# Side-chain requirements for a minibinder against ribonuclease VapC

A surface that mixes exposed hydrophobic groups with charges of both signs poses a chemical problem: a binder must cover the nonpolar parts without depriving the charged ones of water or a polar partner. This site on the bacterial ribonuclease VapC is such a surface, with leucine and phenylalanine lying among arginines and glutamates on helices and loops. The binder is a 65-residue protein of three helices.

Target sequence: MTLTLVCVDANLIVRLFSRITTELQVRELWNHWLESEYTIVAPTLIYYELSNALHRAAVAGQILPEEADRALAEAINLNIRLYGDAELHRQALTIARSLRLSATYDAHYLALAQRLQCEFWTSDRRLVNSVQAMFPWVKLVS

Starting binder sequence: SLAALIQELAEAEAEDERIFQRLKRERGIEDDLEAFVQALKDPEFRAAYKKALELLFDVISQMSQ

The two are predicted to dock like this:
């Protein structure tokens, strides 16, 4: 059986929970992956980033604190397969240097998708524009 | 279906956005965060916001199944 995999970042998860009307596209994309039996993958970093994003949104008054609590609880149940092995960190550092990234956070997602030979979907247009020539499997979620 | 629920959520979100923008204009509040805090005090907006919020969590719960 061939696994159909897709790598996602924390921003995409935040957008699943966002109340902005443009999020229909993100929610429909996620539904497409479920209907097509994709396994959704991410570095363990995703939940550090997600919990931080939810906290910041609540502090800024963009969501209620109880909404942040509930969103995190539901995100934990999304059945994302997590990767956090030591080699992933080394691969991320190598990619960050090669692409001259200012930090390794994005590089962990790139390293995982490269290892698993799957697409990485992100809403970070600047990242996509900067790496897509070398990593054409990096996709933009509008 | 999940697709139908996603569409229902989009409609509910459009409704609470319509109410929010109307309240923001009527009150002359330009700052979105201040406008949101004040809008939550309005019963019509609060009801629409709560409906959309519960639909959102229904959608996410179904994605976990």
């Amino acid at each position: 059986m061939t696994l159909t995999l897709v790598c996602v970042d924390a921003n995409l998860i935040v957008r699943l929970f966002s109340r902005i009307t443009t999020e229909l596209q993100v929610r429909e994309l996620w539904n497409h992956w479920l209907e097509s039996e994709y396994t959704i993958v991410a570095p363990t970093l995703i939940y550090y980033e997600l919990s931080n994003a939810l906290h910041r949104a609540a502090v800024a008054g963009q969501i209620l604190p109880e909404e942040a609590d509930r969103a995190l609880a539901e995100a934990i149940n999304l059945n994302i397969r997590l990767y956090g092995d030591a080699e992933l960190h080394r691969q991320a550092l190598t990619i960050a240097r090669s692409l001259r990234l200012s930090a390794t956070y994005d590089a962990h997602y790139l390293a995982l998708a490269q290892r698993l030979q799957c697409e990485f979907w992100t809403s970070d247009r600047r990242l996509v524009n900067s790496v897509q020539a070398m990593f054409p499997w990096v996709k933009l979620v509008s | 279906s999940l697709a139908a629920l996603i569409q229902e959520l989009a409609e509910a979100e459009a409704e609470d956005e319509r109410i929010f923008q109307r309240l923001k204009r009527e009150r002359g509040i330009e700052d979105d965060l201040e406008a949101f805090v004040q809008a939550l005090k309005d019963p019509e907006f609060r009801a629409a916001y709560k409906k959309a919020l519960e639909l959102l969590f229904d959608v996410i719960s179904q994605m976990s199944q």

Initially, binder helix 1 forms salt bridges with target R19 and R27, helix 2 meets the loop at target G61, and helix 3 runs across target F17, E67 and R70. Each step mutates the working design, the best variant so far, and is compared with it. All structures and outcomes here are computed predictions, and none has been checked by experiment. Residues belong to the binder unless assigned to the target.

## Step 1: L40->V and S64->I

Together, L40->V and S64->I are predicted to impair binding and are not kept. L40 in helix 2 grazes target L64, while S64 at the end of helix 3 hydrogen-bonds to the backbone of target N77. Valine has less reach than leucine, and isoleucine lacks serine's hydroxyl. Either could matter, but the variant cannot be placed reliably enough to assign new contacts.

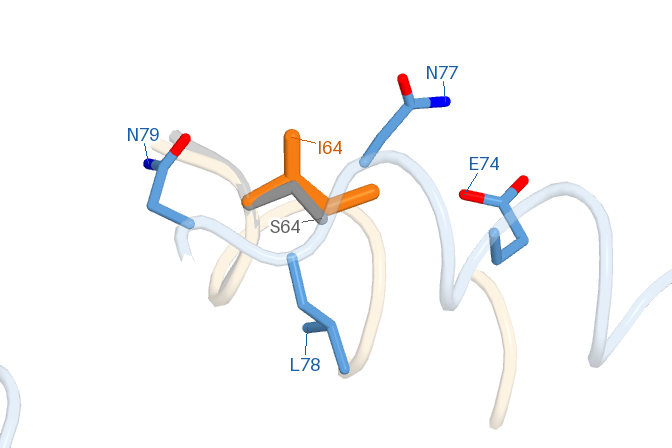
S64->I beside target E74, N77, L78 and N79, with the old side chain gray, the new one orange and target residues blue. Dashes in these pictures mark polar contacts in a single prediction; a bond that most other predictions lack is treated as absent in the text.

## Step 2: I6->K and F36->I

The pair I6->K and F36->I is predicted to improve binding greatly and enters the working design. In helix 1, I6 rests against target R27 and N31, whereas lysine only brushes the latter. In helix 2, F36 skims target G61, and isoleucine lightly meets target I20, G61 and Q62.

The whole binder shifts: L2 and L9 lose packing, while V37 settles against target G61 and Q62, and L40 against target I63. The gain may come from this closer seating of helix 2, although neither mutation can be credited alone.

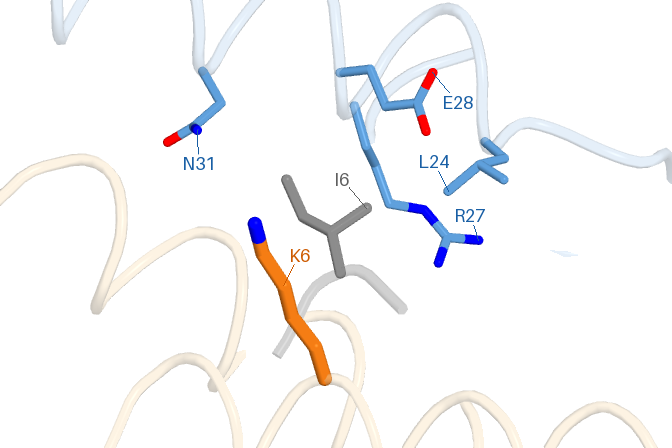
I6->K with target L24, R27, E28 and N31.

## Step 3: A52->S and S61->A

A52->S and S61->A, both in helix 3, are predicted to improve binding and are carried forward. S52 keeps alanine's packing against target R19 and adds a hydrogen bond to it. Position 61 stays in marginal contact with target E74. A polar partner for the arginine is a plausible benefit, as is alanine's greater helix propensity at 61.

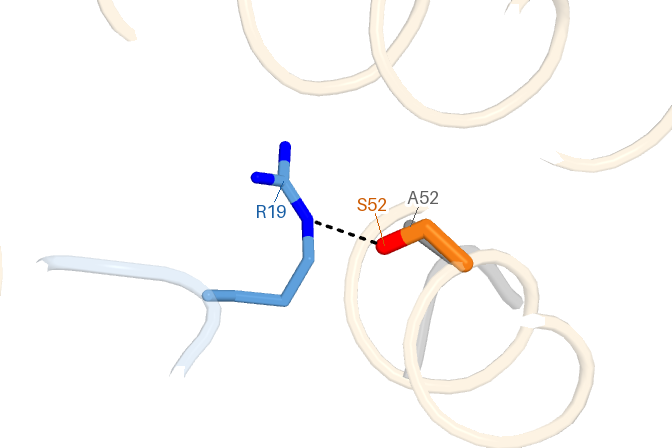
A52->S beside target R19.

## Step 4: E13->Y and V37->N

Combining E13->Y with V37->N is predicted to impair binding severely, so the working design stands. E13 in helix 1 forms salt bridges with target R19 and R27, and V37 lies against target G61 and Q62. The variant has no dependable modelled placement. Removing a complementary charge and putting an amide at a packing position are both possible costs.

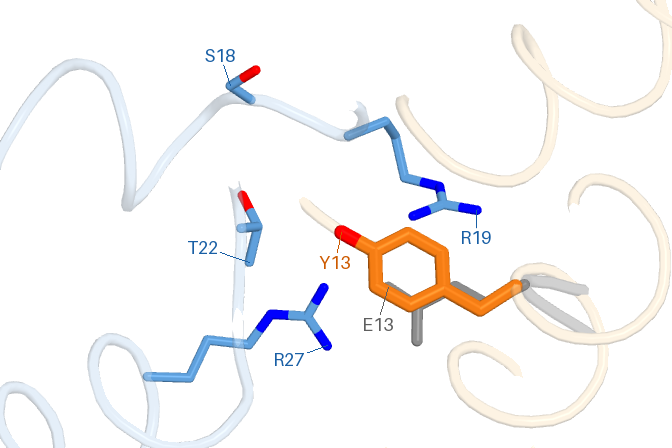
E13->Y, with the variant overlaid on the earlier design's pose, near target S18, R19, T22 and R27.

## Step 5: S52->D and F57->W

S52->D with F57->W is predicted to impair binding strongly and is set aside. Aspartate exchanges the hydrogen bond to target R19 for a salt bridge. In helix 3, tryptophan retains F57's contacts with target F17, R70 and E74, but trades target A71 for E67. The larger ring may fit less well, or the aspartate may cost more to desolvate than its salt bridge repays.

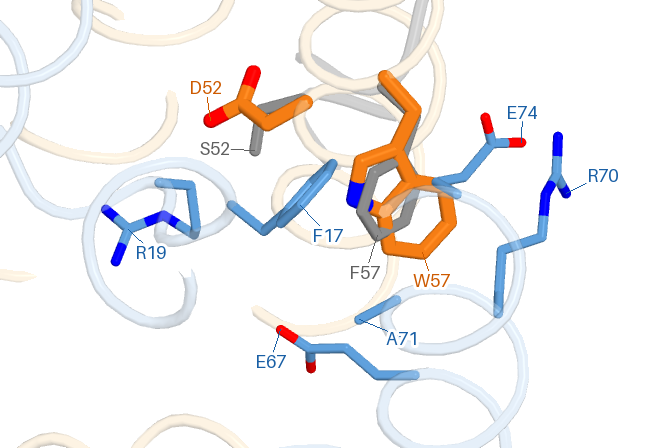
F57->W and S52->D with target F17, R19, E67, R70, A71 and E74.

## Step 6: V37->A and L56->N

V37->A and L56->N are predicted to leave binding about unchanged and are not adopted. Alanine replaces valine's packing with glancing contacts to target A60 and G61. L56 in helix 3 lies against target F17 and R27, whereas asparagine hydrogen-bonds to that arginine and the backbone of target L16. E13 also stops packing against target R19. A neutral result can reflect either negligible effects or opposing ones.

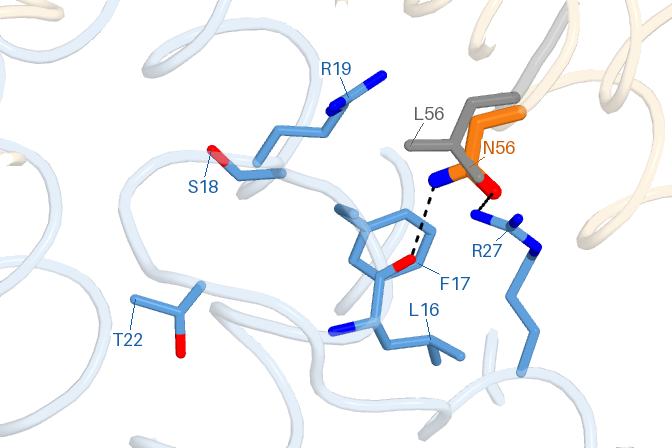
L56->N among target L16, F17, S18, R19, T22 and R27.

## Step 7: L40->M and Y49->L

Introducing L40->M and Y49->L is predicted to impair binding sharply, and neither is retained. L40 sits against target I63 and L64. Y49 in helix 3 contacts target R19, L64 and E67, hydrogen-bonding to the glutamate. Leucine cannot make that bond, and methionine is more flexible than the leucine it replaces, but the variant's placement is too uncertain to show what changes.

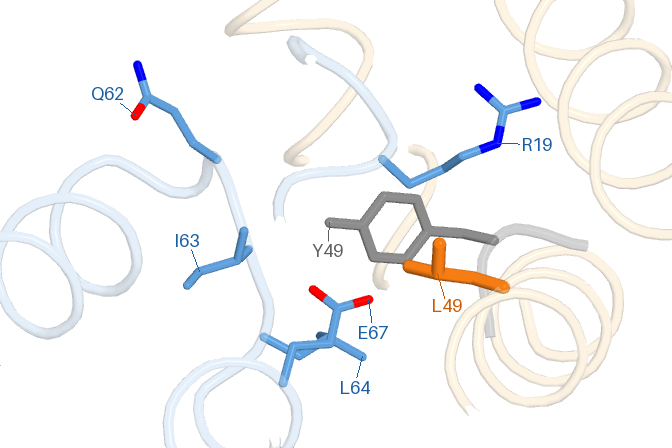
Y49->L with target R19, Q62, I63, L64 and E67.

## Step 8: L56->N

Alone, L56->N is predicted to impair binding, so leucine stays. Asparagine again exchanges packing against target F17 and R27 for hydrogen bonds to target R27 and the target L16 backbone. E17 also replaces E13 in a salt bridge with target R19. The new bonds apparently do not repay the lost nonpolar contact. Comparison with step 6 suggests that V37->A offsets this cost there.

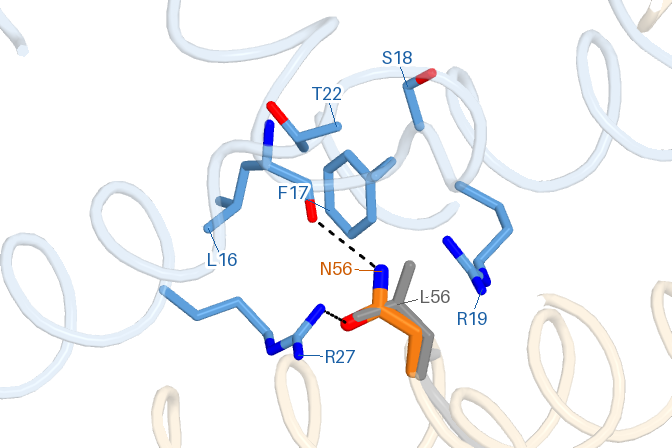
The single mutation L56->N near target L16, F17, R19 and R27.

## Step 9: L53->R

L53->R is predicted to improve binding and joins the working design. Leucine at this helix 3 position contacts target R19 and E67. Arginine still lies along target E67, but adds a salt bridge to it and a hydrogen bond to the backbone of target F17. These interactions seem to outweigh the nearby positive charge of target R27.

Elsewhere, E17 takes over E13's salt bridge with target R19, D58 pairs with target R70, and F57 gains contact with target E67.

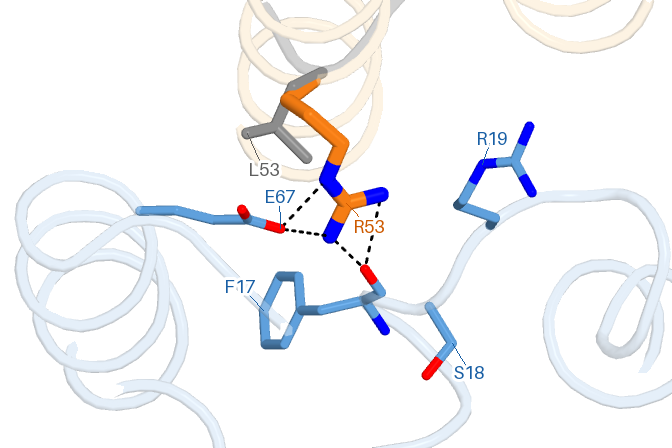
L53->R with target F17, S18, R19 and E67.

## Step 10: R53->V

The mutation R53->V is predicted to impair binding and is dropped. Valine still touches target E67 but makes neither the salt bridge nor the hydrogen bond to the target F17 backbone. E54 also loses its salt bridge with target R70. This supports the inference that arginine's polar tip provides its advantage.

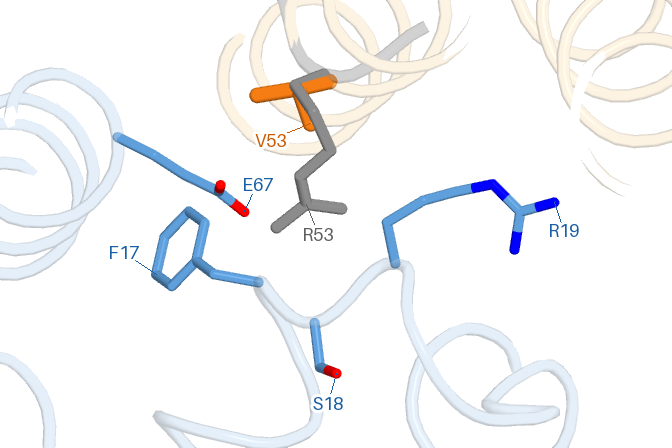
R53->V with target F17, S18, R19 and E67.

## Step 11: E54->S and F57->I

Jointly, E54->S and F57->I are predicted to impair binding, leaving the working design as it is. Serine in helix 3 gives up E54's salt bridge with target R70, and D58 loses its own as well. Isoleucine retains contact with target F17, R70 and E74, but not target E67 or A71. Poorer charge pairing and reduced coverage could both contribute.

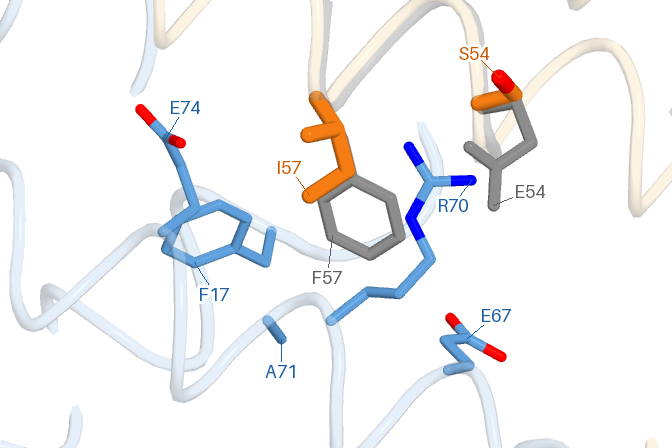
F57->I and E54->S with target F17, E67, R70, A71 and E74.

## Step 12: L40->V

By itself, L40->V is predicted to impair binding greatly and is discarded. Leucine nestles against target I63 and L64, whereas valine only skims target G61 and L64. M63 also loses contact with target L34. Both side chains are hydrophobic, so leucine's reach and shape probably matter, perhaps along with its better helix propensity.

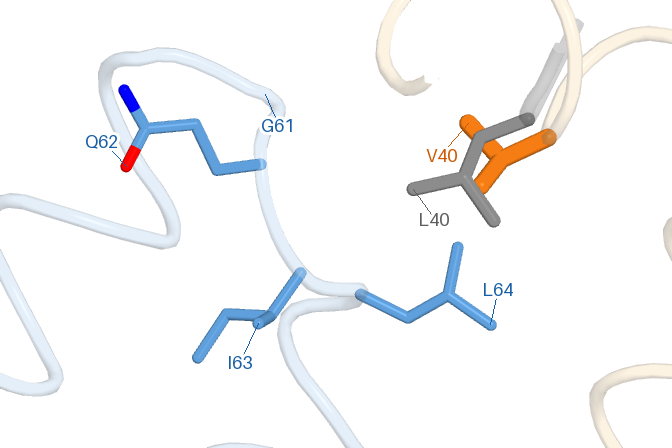
L40->V beside target G61, Q62, I63 and L64.

## Step 13: Y49->M

Y49->M is predicted to impair binding severely, and tyrosine remains. Its packing against target R19, L64 and E67 and its hydrogen bond give way to a faint contact with that glutamate. R53 also loses its salt bridge with target E67, and K50 its contact with target L64. The rigid, hydroxyl-bearing ring therefore appears to support neighbouring interactions as well as making its own.

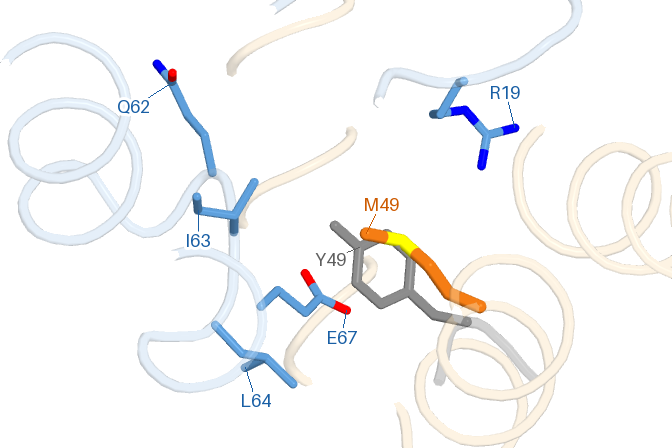
Y49->M with target R19, Q62, I63, L64 and E67.

## Step 14: F45->D and R53->K

Pairing F45->D with R53->K is predicted to impair binding strongly, and both are rejected. F45 in helix 3 grazes target R19, while aspartate makes no consistent target contact. Lysine preserves the hydrogen bond to the target F17 backbone but not the salt bridge with target E67, and Y49 loses contact with target L64. Lysine may substitute poorly for arginine, or aspartate may destabilize the binder's fold.

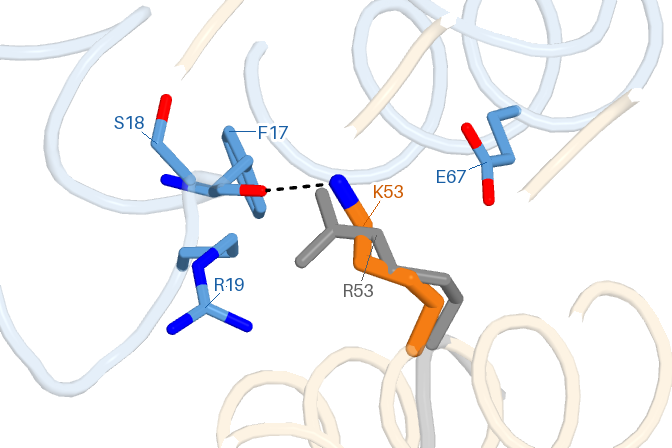
R53->K with target F17, S18, R19 and E67.

## Step 15: I36->F and E54->G

I36->F and E54->G are predicted to impair binding and are not carried forward. The restored phenylalanine keeps contact with target Q62 and reaches target R19, but V37 parts from target Q62 and L40 from target I63. Glycine removes a salt bridge with target R70 and generally destabilizes helices. Either the disturbed seating of helix 2 or the change in helix 3 could be responsible.

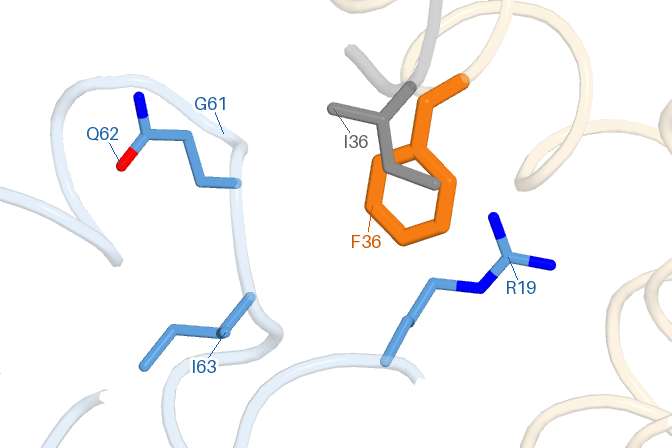
I36->F near target R19, G61, Q62 and I63.

## Step 16: E13->D and L40->E

The combination of E13->D and L40->E is predicted to impair binding greatly and is not kept. E13 pairs with target R27, and L40 covers target I63 and L64; the variant yields no trustworthy arrangement for comparison. A carboxylate facing nonpolar residues is a likely liability, although the shorter aspartate might also reach the arginine less easily.

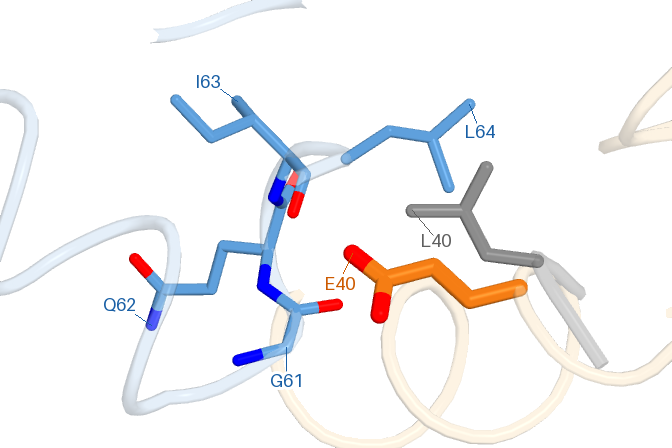
L40->E, with the variant superimposed on the earlier design's pose, beside target G61, Q62, I63 and L64.

## Step 17: V37->L

V37->L is predicted to impair binding sharply, so valine is retained. Valine contacts target G61 and Q62, but leucine meets only the glycine. L40 loses target I63, and K50 loses both its packing against target L64 and its salt bridge with target E66. The larger residue may prop the binder away from the loop, consistent with the apparent tolerance of alanine in step 6.

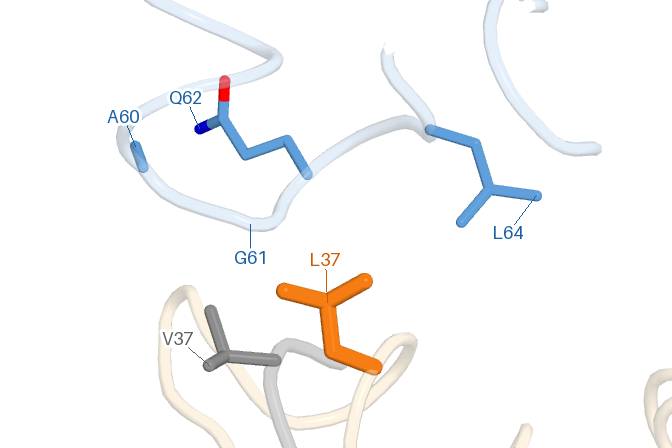
V37->L beside target A60, G61, Q62 and L64.

## Step 18: Y49->N and I60->V

Y49->N with I60->V is predicted to impair binding severely, and the working design is unchanged. Asparagine touches and hydrogen-bonds to target R19 but lacks tyrosine's contacts with target L64 and E67. L40 moves from target I63 and L64 to target Q62. Valine in helix 3 preserves I60's contacts with target L16 and F17. Position 49 is thus the likelier cause, in line with step 13, though this pair does not isolate it.

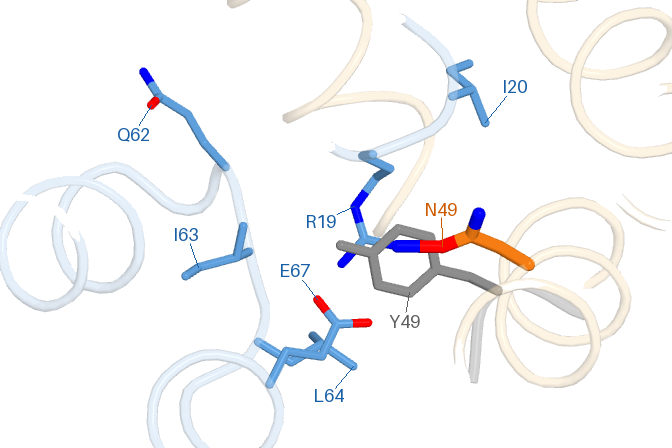
Y49->N among target R19, I20, Q62, I63, L64 and E67.

## The design with I6->K, F36->I, A52->S, L53->R and S61->A

The best design overall is the one from step 9, which is predicted to bind far better than the start and has a confidently modelled interface.

Final binder sequence: SLAALKQELAEAEAEDERIFQRLKRERGIEDDLEAIVQALKDPEFRAAYKKSRELLFDVIAQMSQ

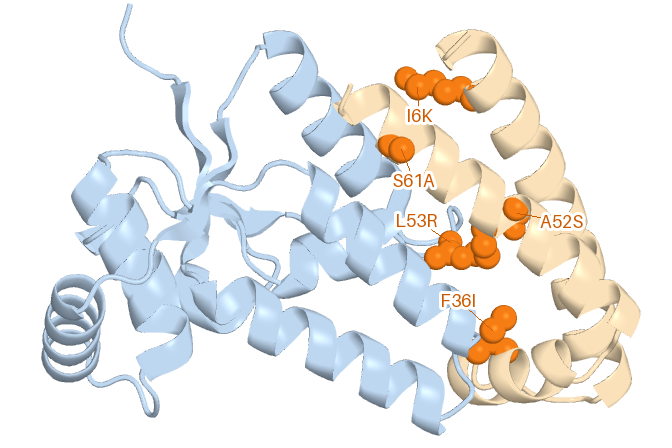
The whole final complex, with the target pale blue, the binder pale orange and side chains that differ from the start as orange spheres.

Along the target loop from G61 to L64, the predictions favor closely fitted nonpolar side chains: leucine at 40 and a small residue such as valine at 37. Around target E67, they favor residues that both pack and form polar bonds, namely tyrosine at 49 and arginine at 53. Over target F17, they favor leucine at 56, accompanied by F57 and I60. Acidic residues complete the modelled interface, with E13 facing target R27, D16 and E17 facing target R19, and E54 and D58 facing target R70. Support for I36, S52, F57 and these acids is less direct, resting on paired mutations or contacts alone.

The predictions argue against enlarging position 37, shortening 40, removing the tyrosine ring at 49, making 53 purely aliphatic, or exchanging the nonpolar contact at 56 for an amide's hydrogen bonds.